User: The target is an archaeal DUF3368 domain-containing protein, and the binder is a 92-residue minibinder.

Target sequence: MIVDSTVLISLGNIGKLDLLSECVIPEKVIKEVTKEPAKSALNSLKFRLIIPSTKSRRKALEILGDEEETGDSDVVAALIENPHYVVATDDRRIRNVCKALGGKVTGTLGIVIHSAKTGKIAKSEALEIVKQLDASGFRMSLELYEKVKEILDRI

Starting binder: NEEESEEKIIEILKDLYEKFKEKFKDDDDFDFESFIEIDEEFRKLLEKLRSVAKNFSKEKIKEIFAIFVKKYKIDENMAEIFYYFVIYYALV

The two are predicted to dock like this:
């Protein structure tokens, strides 16, 4: 699973990076996680660093219409090189680019829901994590929050 | 003549979108690269788009795309996915 800075920050800020398994993190994404508590939480996470090729990075910039290499361009470049990996991101633009490339996409809430569905955590624990995300400033519309609660209730 | 080419791009985008929309809804795990290889008509439309669009700036293509989206009242999220699909497979 290719993980971007939005997911790392959201889960890192509530001490739940342990919900991530088999993480692949692009170089420029790591450099974007600069603030606590996520920065320190990242040091304890087991992940594989990926450094996309210059060719893949150039393609990513052209697709995005961006001038400078960032975590966003590195995520897209990593997907180009590993088209079978799921991408974990909460950024709407990056999710839509990944879908356009035929990639599978998830986000912070999708990871929490999946963890409950597979029995990694109880559904009551998943609901508590959703409340922690909301309280920590994770942007969530009322509609999205109610939908997530419905999904968790059905588990 | 530029207006004529712009209208031609919009027509090609319409034809591409109808095929894209149909396939995207039918399969969540749809493989666009395999689709392009199998569907000769779809591949020819992408090549035609590349040929007509090559003389336009990236900004102009984005403007033409916006006109296309408004004209056919395409869902904003689907339009964005389709835009990046066209950029990747036809223009990059």
């Amino acid at each position: 699973m290719i993980v971007d800075s939005t997911v790392l920050i959201s889960l890192g800020n509530i001490g739940k990076l342990d919900l991530l398994s088999e993480c692949v993190i692009p170089e420029k994404v790591i450099k974007e996680v600069t603030k606590e508590p996520a920065k320190s939480a990242l040091n304890s996470l087991k992940f594989r660093l990926i450094i996309p090729s210059t060719k893949s990075r150039r393609k990513a910039l052209e697709i995005l219409g961006d001038e400078e290499e960032t975590g966003d361009s590195d995520v897209v470049a990593a997907l180009i090189e590993n088209p079978h990996y799921v991408v974990a991101t909460d950024d709407r633009r990056i999710r839509n680019v990944c879908k356009a490339l035929g990639g599978k996409v998830t986000g912070t809430l999708g990871i929490v829901i999946h963890s409950a569905k597979t029995g990694k955590i109880a559904k009551s624990e998943a609901l508590e994590i959703v409340k922690q995300l909301d309280a920590s400033g994770f942007r969530m519309s009322l509609e999205l929050y109610e939908k997530v609660k419905e999904i968790l209730d059905r588990i | 003549n530029e207006e004529e080419s712009e209208e031609k791009i919009i027509e090609i985008l319409k034809d591409l979108y109808e095929k894209f929309k149909e396939k995207f809804k039918d399969d969540d795990d749809f493989d666009f690269e395999s689709f392009i290889e199998i569907d000769e008509e779809f591949r020819k439309l992408l090549e035609k788009l590349r040929s007509v669009a090559k003389n336009f700036s990236k900004e102009k293509i984005k403007e033409i795309f916006a006109i296309f989206v408004k004209k056919y009242k395409i869902d904003e999220n689907m339009a964005e996915i389709f835009y990046y699909f066209v950029i990747y497979y036809a223009l990059v």

Where do they meet?

Expert: The site is largely helical. The binder's fourth helix lies against the target's nonpolar Ile63, Val97, Ala100 and Leu101, and makes polar contacts with its Arg92 and Asn96. All structures and outcomes here are computed predictions, not laboratory measurements.

User: Binder loop residue Ile36 has no lasting contact with the target. What happens with leucine in place of Ile36?

Expert: The variant scores level with the parent sequence, meaning the best design so far. Leucine finds no steady partner either, which probably explains the tie. Only changes that come out ahead are kept, so isoleucine stays.

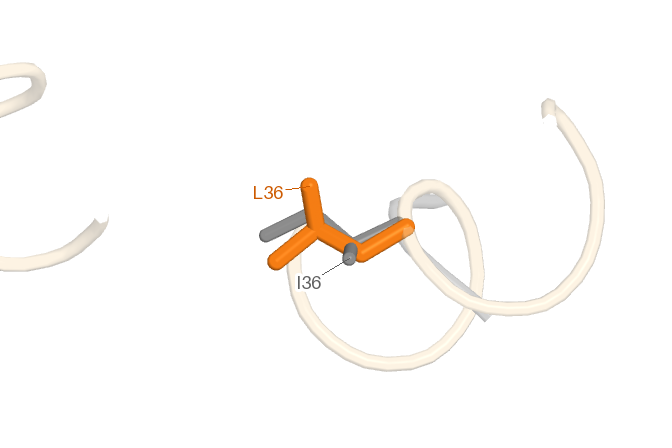
Leucine (orange) in place of Ile36 (gray), with target residues, otherwise blue, too distant to draw. Dashes in these pictures mark polar contacts in a single prediction; the text follows the consensus of the predictions, so the two can differ.

User: Its neighbor Phe35 also lacks a steady contact. What about proline in place of Phe35?

Expert: This comes out ahead in the prediction and is kept. Proline rests against target Gly102, and the pose shifts. Binder Phe24 and Asp26 reach target Lys99, and binder Asp28 pairs with target Lys147, while salt bridges to target Lys104 and Arg92 and a contact with Ile63 are lost. Proline restricts the backbone and may favor this new loop arrangement.

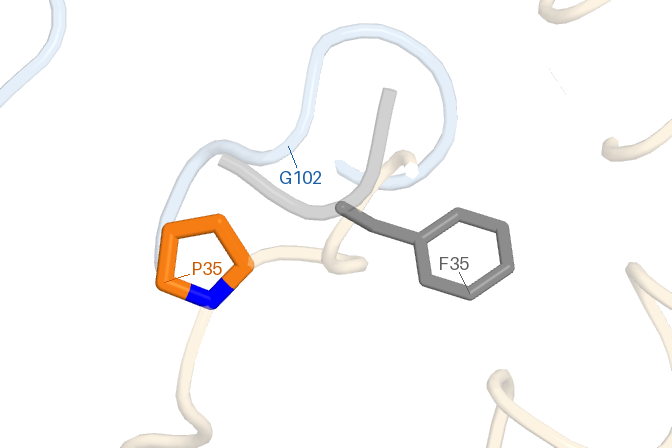
Proline in place of Phe35 beside target Gly102, with the old binder overlaid on the new pose.

User: In that loop, Phe32 lies against target Val86, Lys104, Thr106 and His114. How does leucine in place of Phe32 fare?

Expert: The modelled interaction is about as strong, so phenylalanine stays. Leucine reaches only Val86 and Lys104, but binder Asp29 and Phe30 gain hydrogen bonds to the target, which may compensate.

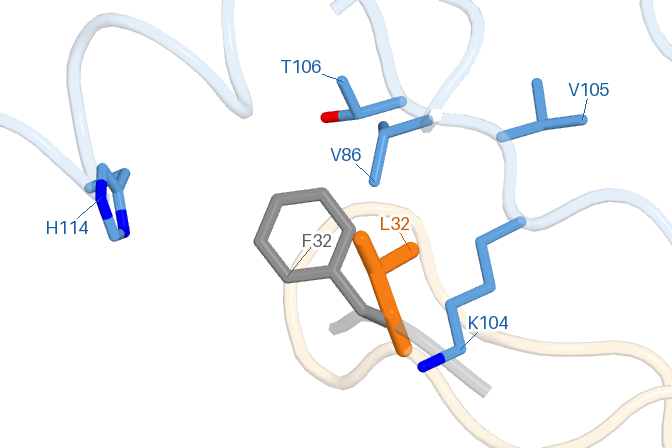
Leucine in place of Phe32, with target Val86, Lys104, Thr106 and His114.

User: Lys58, on the binder's third helix, only grazes target Glu62. What does arginine in place of Lys58 do?

Expert: The modelled interaction gets stronger, and arginine joins the parent sequence. It hydrogen-bonds to the backbone of target Glu62 and Ile63. Its broad guanidinium group carries several donors, which likely suits neighboring carbonyls better than lysine's single amine.

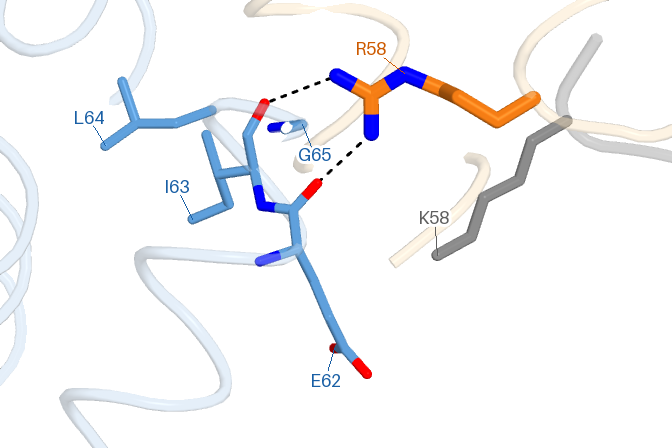
Arginine in place of Lys58, with target Glu62, Ile63, Leu64 and Gly65.

User: On the fourth helix, binder Glu80 forms a salt bridge with target Arg92 and sits against Asn96, hydrogen-bonding to it. What about glutamine in place of Glu80?

Expert: It scores about the same and is not kept. The salt bridge goes, as does binder Asn77's hydrogen bond to Arg92, but glutamine preserves the Asn96 contacts. The charge itself therefore seems dispensable.

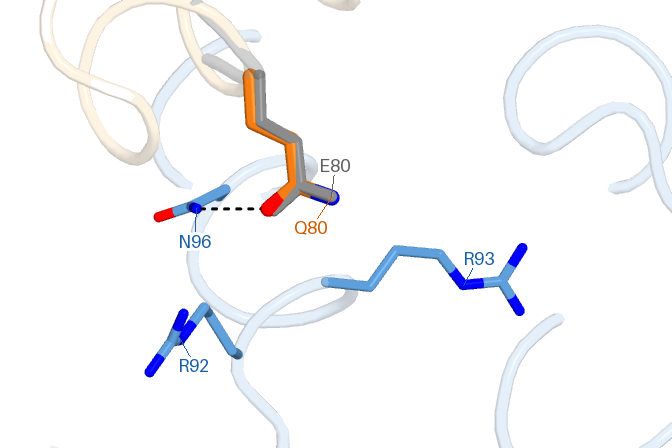
Glutamine in place of Glu80, with target Arg92, Arg93 and Asn96.

User: One turn along, binder Tyr84 nestles against target Ile63, Arg93 and Val97. What follows from glutamate in place of Tyr84?

Expert: The variant falls far behind in the prediction and is dropped. Its placement is too uncertain to describe new contacts. Plausibly, a charged carboxylate cannot replace a broad ring over this partly nonpolar surface, even with an arginine nearby.

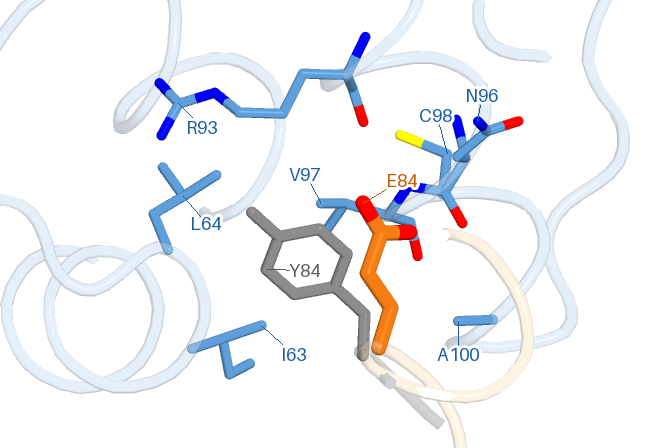
Glutamate in place of Tyr84, overlaid on the parent sequence's pose near target Ile63, Arg93 and Val97.

User: Binder loop residue Glu33 just brushes target Lys104. And aspartate in place of Glu33?

Expert: The prediction hardly moves, so glutamate remains. The shorter acid makes only glancing contact with target Lys99 and Lys104, apparently gaining little from their positive charges.

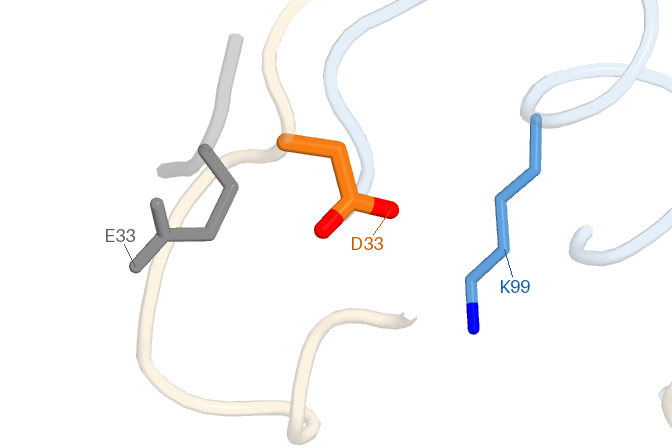
Aspartate in place of Glu33, near target Lys99.

User: Ile81, on the binder's fourth helix, contacts target Asn96, Lys99 and Ala100. How about phenylalanine in place of Ile81?

Expert: It scores far below the parent sequence and is discarded. The ring meets the same residues, but binder Phe24, Glu80 and Tyr84 lose packing against target Lys99, Asn96 and Ile63, respectively. It may unsettle its neighbors, although binder Glu33 gains bonds to target Arg95 and Val105, so the contacts give no clean explanation.

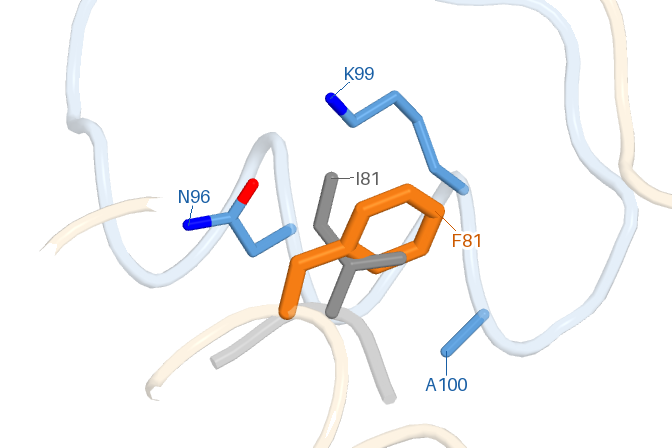
Phenylalanine in place of Ile81, with target Asn96, Lys99 and Ala100.

User: Binder Glu33 still only skims target Lys104. What happens with asparagine in place of Glu33?

Expert: This variant comes out ahead in the prediction and becomes the parent sequence. Asparagine hydrogen-bonds to the backbone of target Gly103, and binder Asp26 settles against target Lys99. Binder Pro35 leaves target Gly102, and binder Asn77 loses its bond to target Arg92. An amide can donate a hydrogen bond, which may be why it helps where aspartate does not.

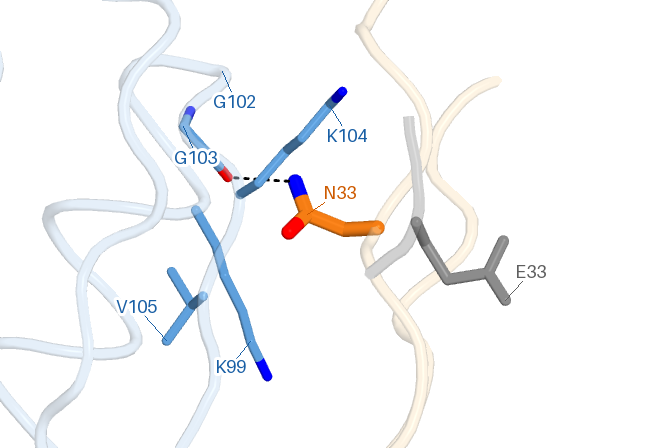
Asparagine in place of Glu33, with target Lys99, Gly103 and Lys104.

User: Glu76, on the binder's fourth helix, has a salt bridge to target Arg92. What about aspartate in place of Glu76?

Expert: The two score alike, and glutamate stays. A hydrogen bond from the binder's backbone to Arg92 replaces the salt bridge, perhaps an even trade.

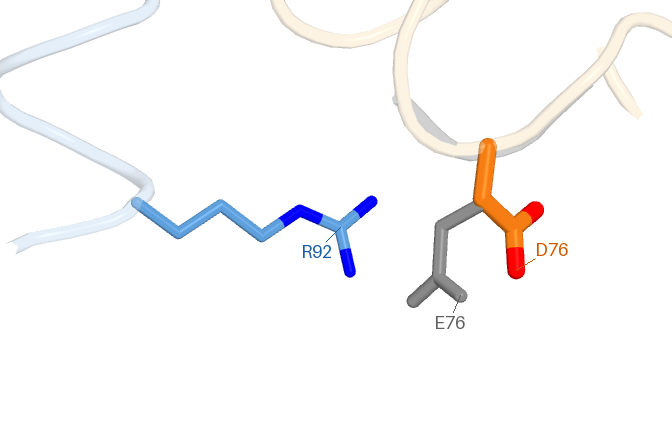
Aspartate in place of Glu76, beside target Arg92.

User: Binder loop residue Asp31 has only a faint contact with target Val105. What does phenylalanine in place of Asp31 do?

Expert: The modelled interaction gets much stronger, and the change is kept. The new ring takes over target Val86 and Lys104 from binder Phe32, which now lies against target Lys99. Binder Phe30 gains a backbone hydrogen bond to target Thr106, and binder Asp29 replaces Asp28 in pairing with target Lys147. The likely benefit is that the loop covers more nonpolar surface, including the lysines' hydrocarbon stems.

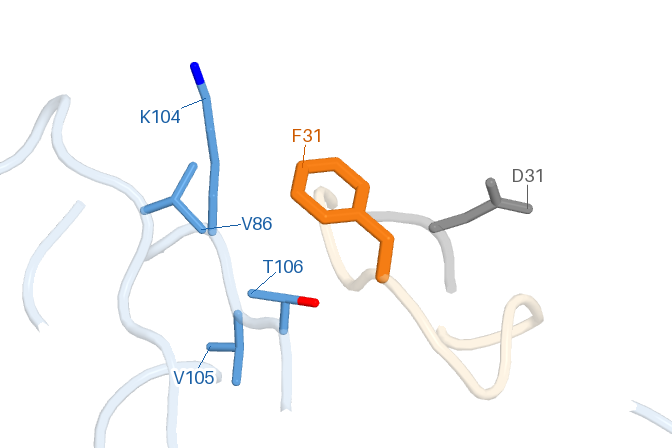
Phenylalanine in place of Asp31, with target Val86, Lys104, Val105 and Thr106.

User: In this parent sequence, binder Glu76 both leans on target Arg92 and pairs with its charge. How does aspartate in place of Glu76 fare here?

Expert: Again it scores level and is not adopted. Aspartate scarcely reaches Arg92, suggesting that this salt bridge contributes little.

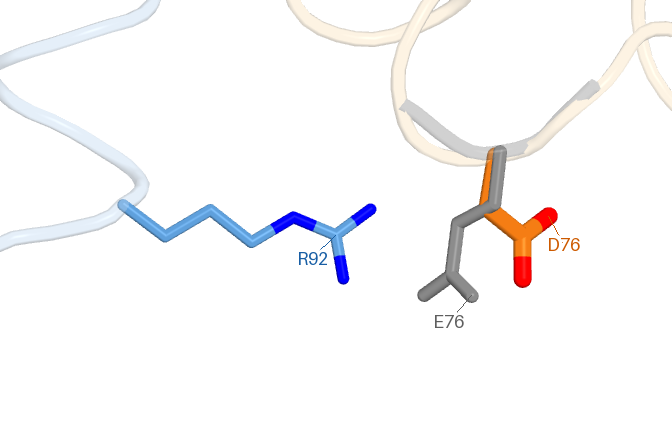
Aspartate in place of Glu76, with target Arg92.

User: Binder Phe32 now rests on target Lys99 and Val105, with a backbone-to-backbone hydrogen bond to the latter. What about aspartate in place of Phe32?

Expert: That comes out far behind in the prediction and is dropped. Aspartate forms a salt bridge with target Lys104, but the backbone bond disappears and binder Phe31 loses target Val86 and Lys104. Despite some gains by its neighbors, the acid seems to pull the loop out of a better arrangement.

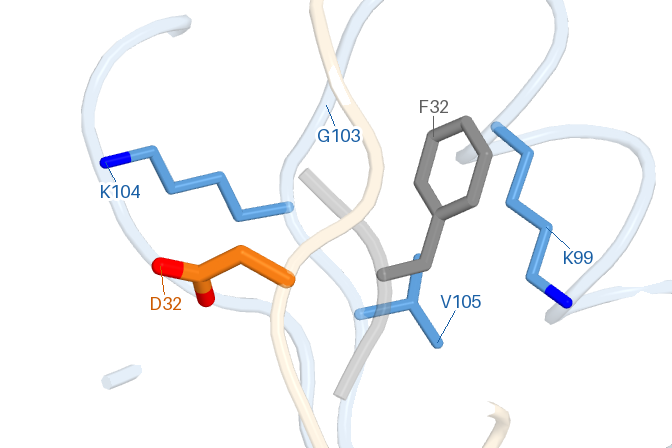
Aspartate in place of Phe32, with target Lys99, Lys104 and Val105.

User: Starting from those same Lys99 and Val105 contacts, what about histidine in place of Phe32?

Expert: The modelled interaction holds steady, so the parent sequence stands. Histidine keeps both contacts and the backbone bond, suggesting that a more polar flat ring can do the same job.

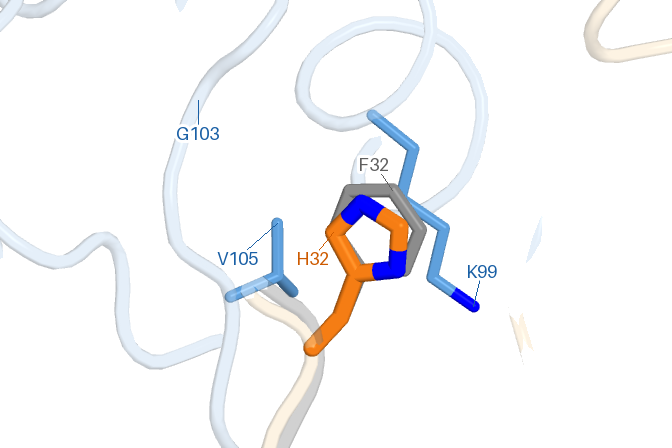
Histidine in place of Phe32, with target Lys99, Gly103 and Val105.

User: Binder Glu80 still bonds with target Arg92 and Asn96. What happens with leucine in place of Glu80?

Expert: The modelled interaction gets much weaker, and glutamate stays. Leucine makes neither bond and only grazes Asn96, while binder Glu76, Tyr84 and Tyr88 also lose contacts. Since glutamine is tolerated in an earlier parent sequence, the polar fit to Asn96 is probably what matters.

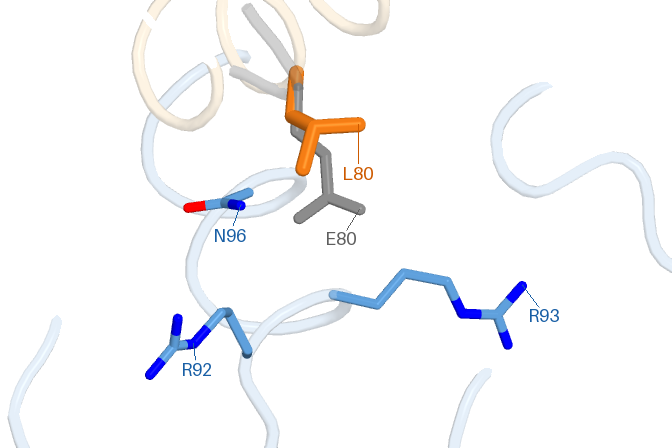
Leucine in place of Glu80, with target Arg92, Arg93 and Asn96.

User: Back at binder Phe32, lying on target Lys99 and Val105, how does valine in place of Phe32 do?

Expert: It scores far below the parent sequence and is set aside. Valine merely brushes target Lys104 and Val105, and binder Phe31 again loses its partners. A short, beta-branched side chain may be unable to support the loop as the rings do, or as leucine does in the earlier arrangement.

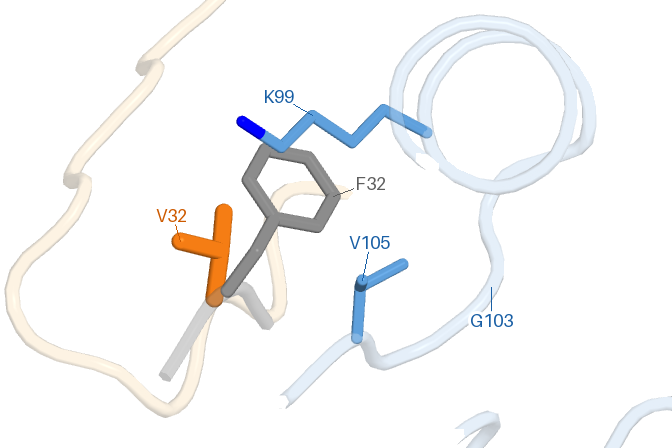
Valine in place of Phe32, with target Lys99, Gly103 and Val105.

User: Binder Ile81 still meets target Asn96, Lys99 and Ala100. What about tyrosine in place of Ile81?

Expert: The prediction is roughly a tie, so isoleucine remains. Tyrosine touches the same residues. Binder Asn77 and Glu80 gain packing against target Arg92 and Arg93, perhaps offsetting losses at binder Asp26, Tyr84 and Tyr88. Size alone thus seems not to explain phenylalanine's result. The hydroxyl or the altered parent sequence could matter, but the contacts do not settle it.

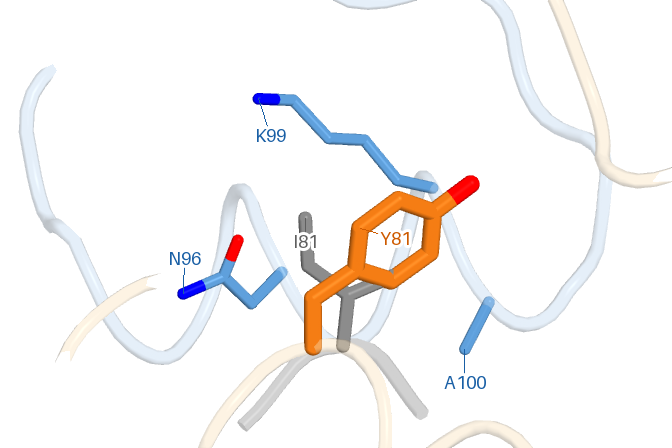
Tyrosine in place of Ile81, with target Asn96, Lys99 and Ala100.

User: The binder's C-terminal Val92 touches target Lys59, Glu62 and Ile63. What does threonine in place of Val92 do?

Expert: It scores on a par with the parent sequence and is not kept. Threonine retains only Glu62, so the other contacts at this chain end probably add little.

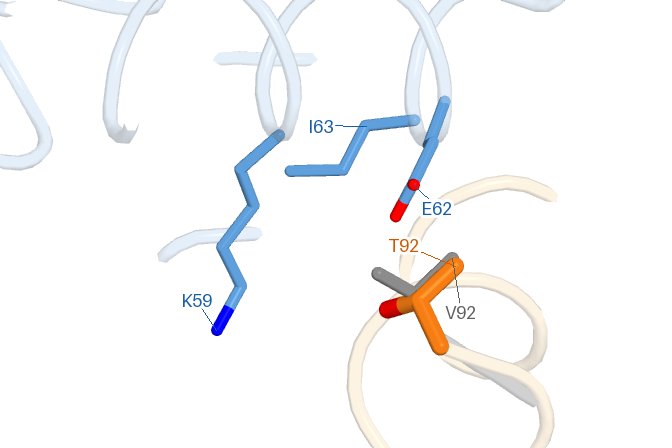
Threonine in place of Val92, with target Lys59, Glu62 and Ile63.

User: Which design is best overall?

Expert: It combines phenylalanine in place of Asp31, asparagine in place of Glu33, proline in place of Phe35 and arginine in place of Lys58. It scores far above the starting binder, and its interface is predicted with confidence.

Its sequence: NEEESEEKIIEILKDLYEKFKEKFKDDDDFFFNSPIEIDEEFRKLLEKLRSVAKNFSREKIKEIFAIFVKKYKIDENMAEIFYYFVIYYALV

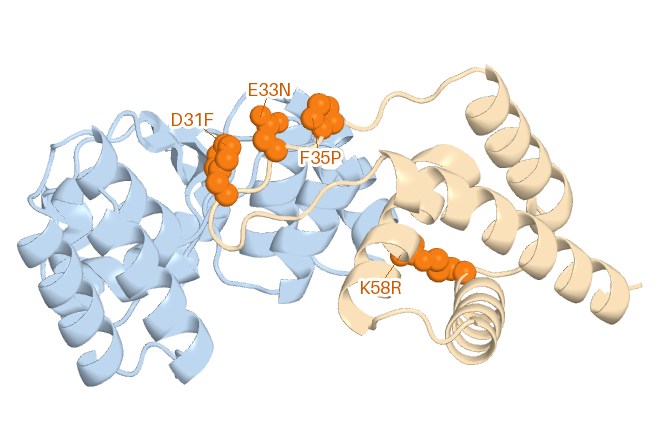
The whole complex, with the target pale blue, the binder pale orange and the changed side chains as orange spheres.

User: What does this target want from a binder?

Expert: The predictions favor a loop rich in rings. Binder Phe30, never varied, lies among target Leu109, Ile113, Leu144, Val148 and Ile151. Binder Phe31 covers target Val86 and Lys104, while phenylalanine or histidine at position 32 preserves backbone pairing with target Val105. Asparagine at 33 and proline at 35 are favored too, possibly for loop shape, since their initial contacts do not persist in the best design.

On the binder's helices, the predictions favor arginine at 58 to reach the target backbone, glutamate or glutamine at 80 to bond with target Asn96, and tyrosine at 84 over target Ile63 and Val97. Isoleucine or tyrosine serves at 81, and binder positions 36, 76 and 92 tolerate the conservative changes tried.

They disfavor aspartate or valine at 32, leucine at 80, phenylalanine at 81 and glutamate at 84. Although the site is rich in lysine and arginine, nonpolar packing and well-placed hydrogen bonds appear to count for more in the modelled interaction than added negative charge.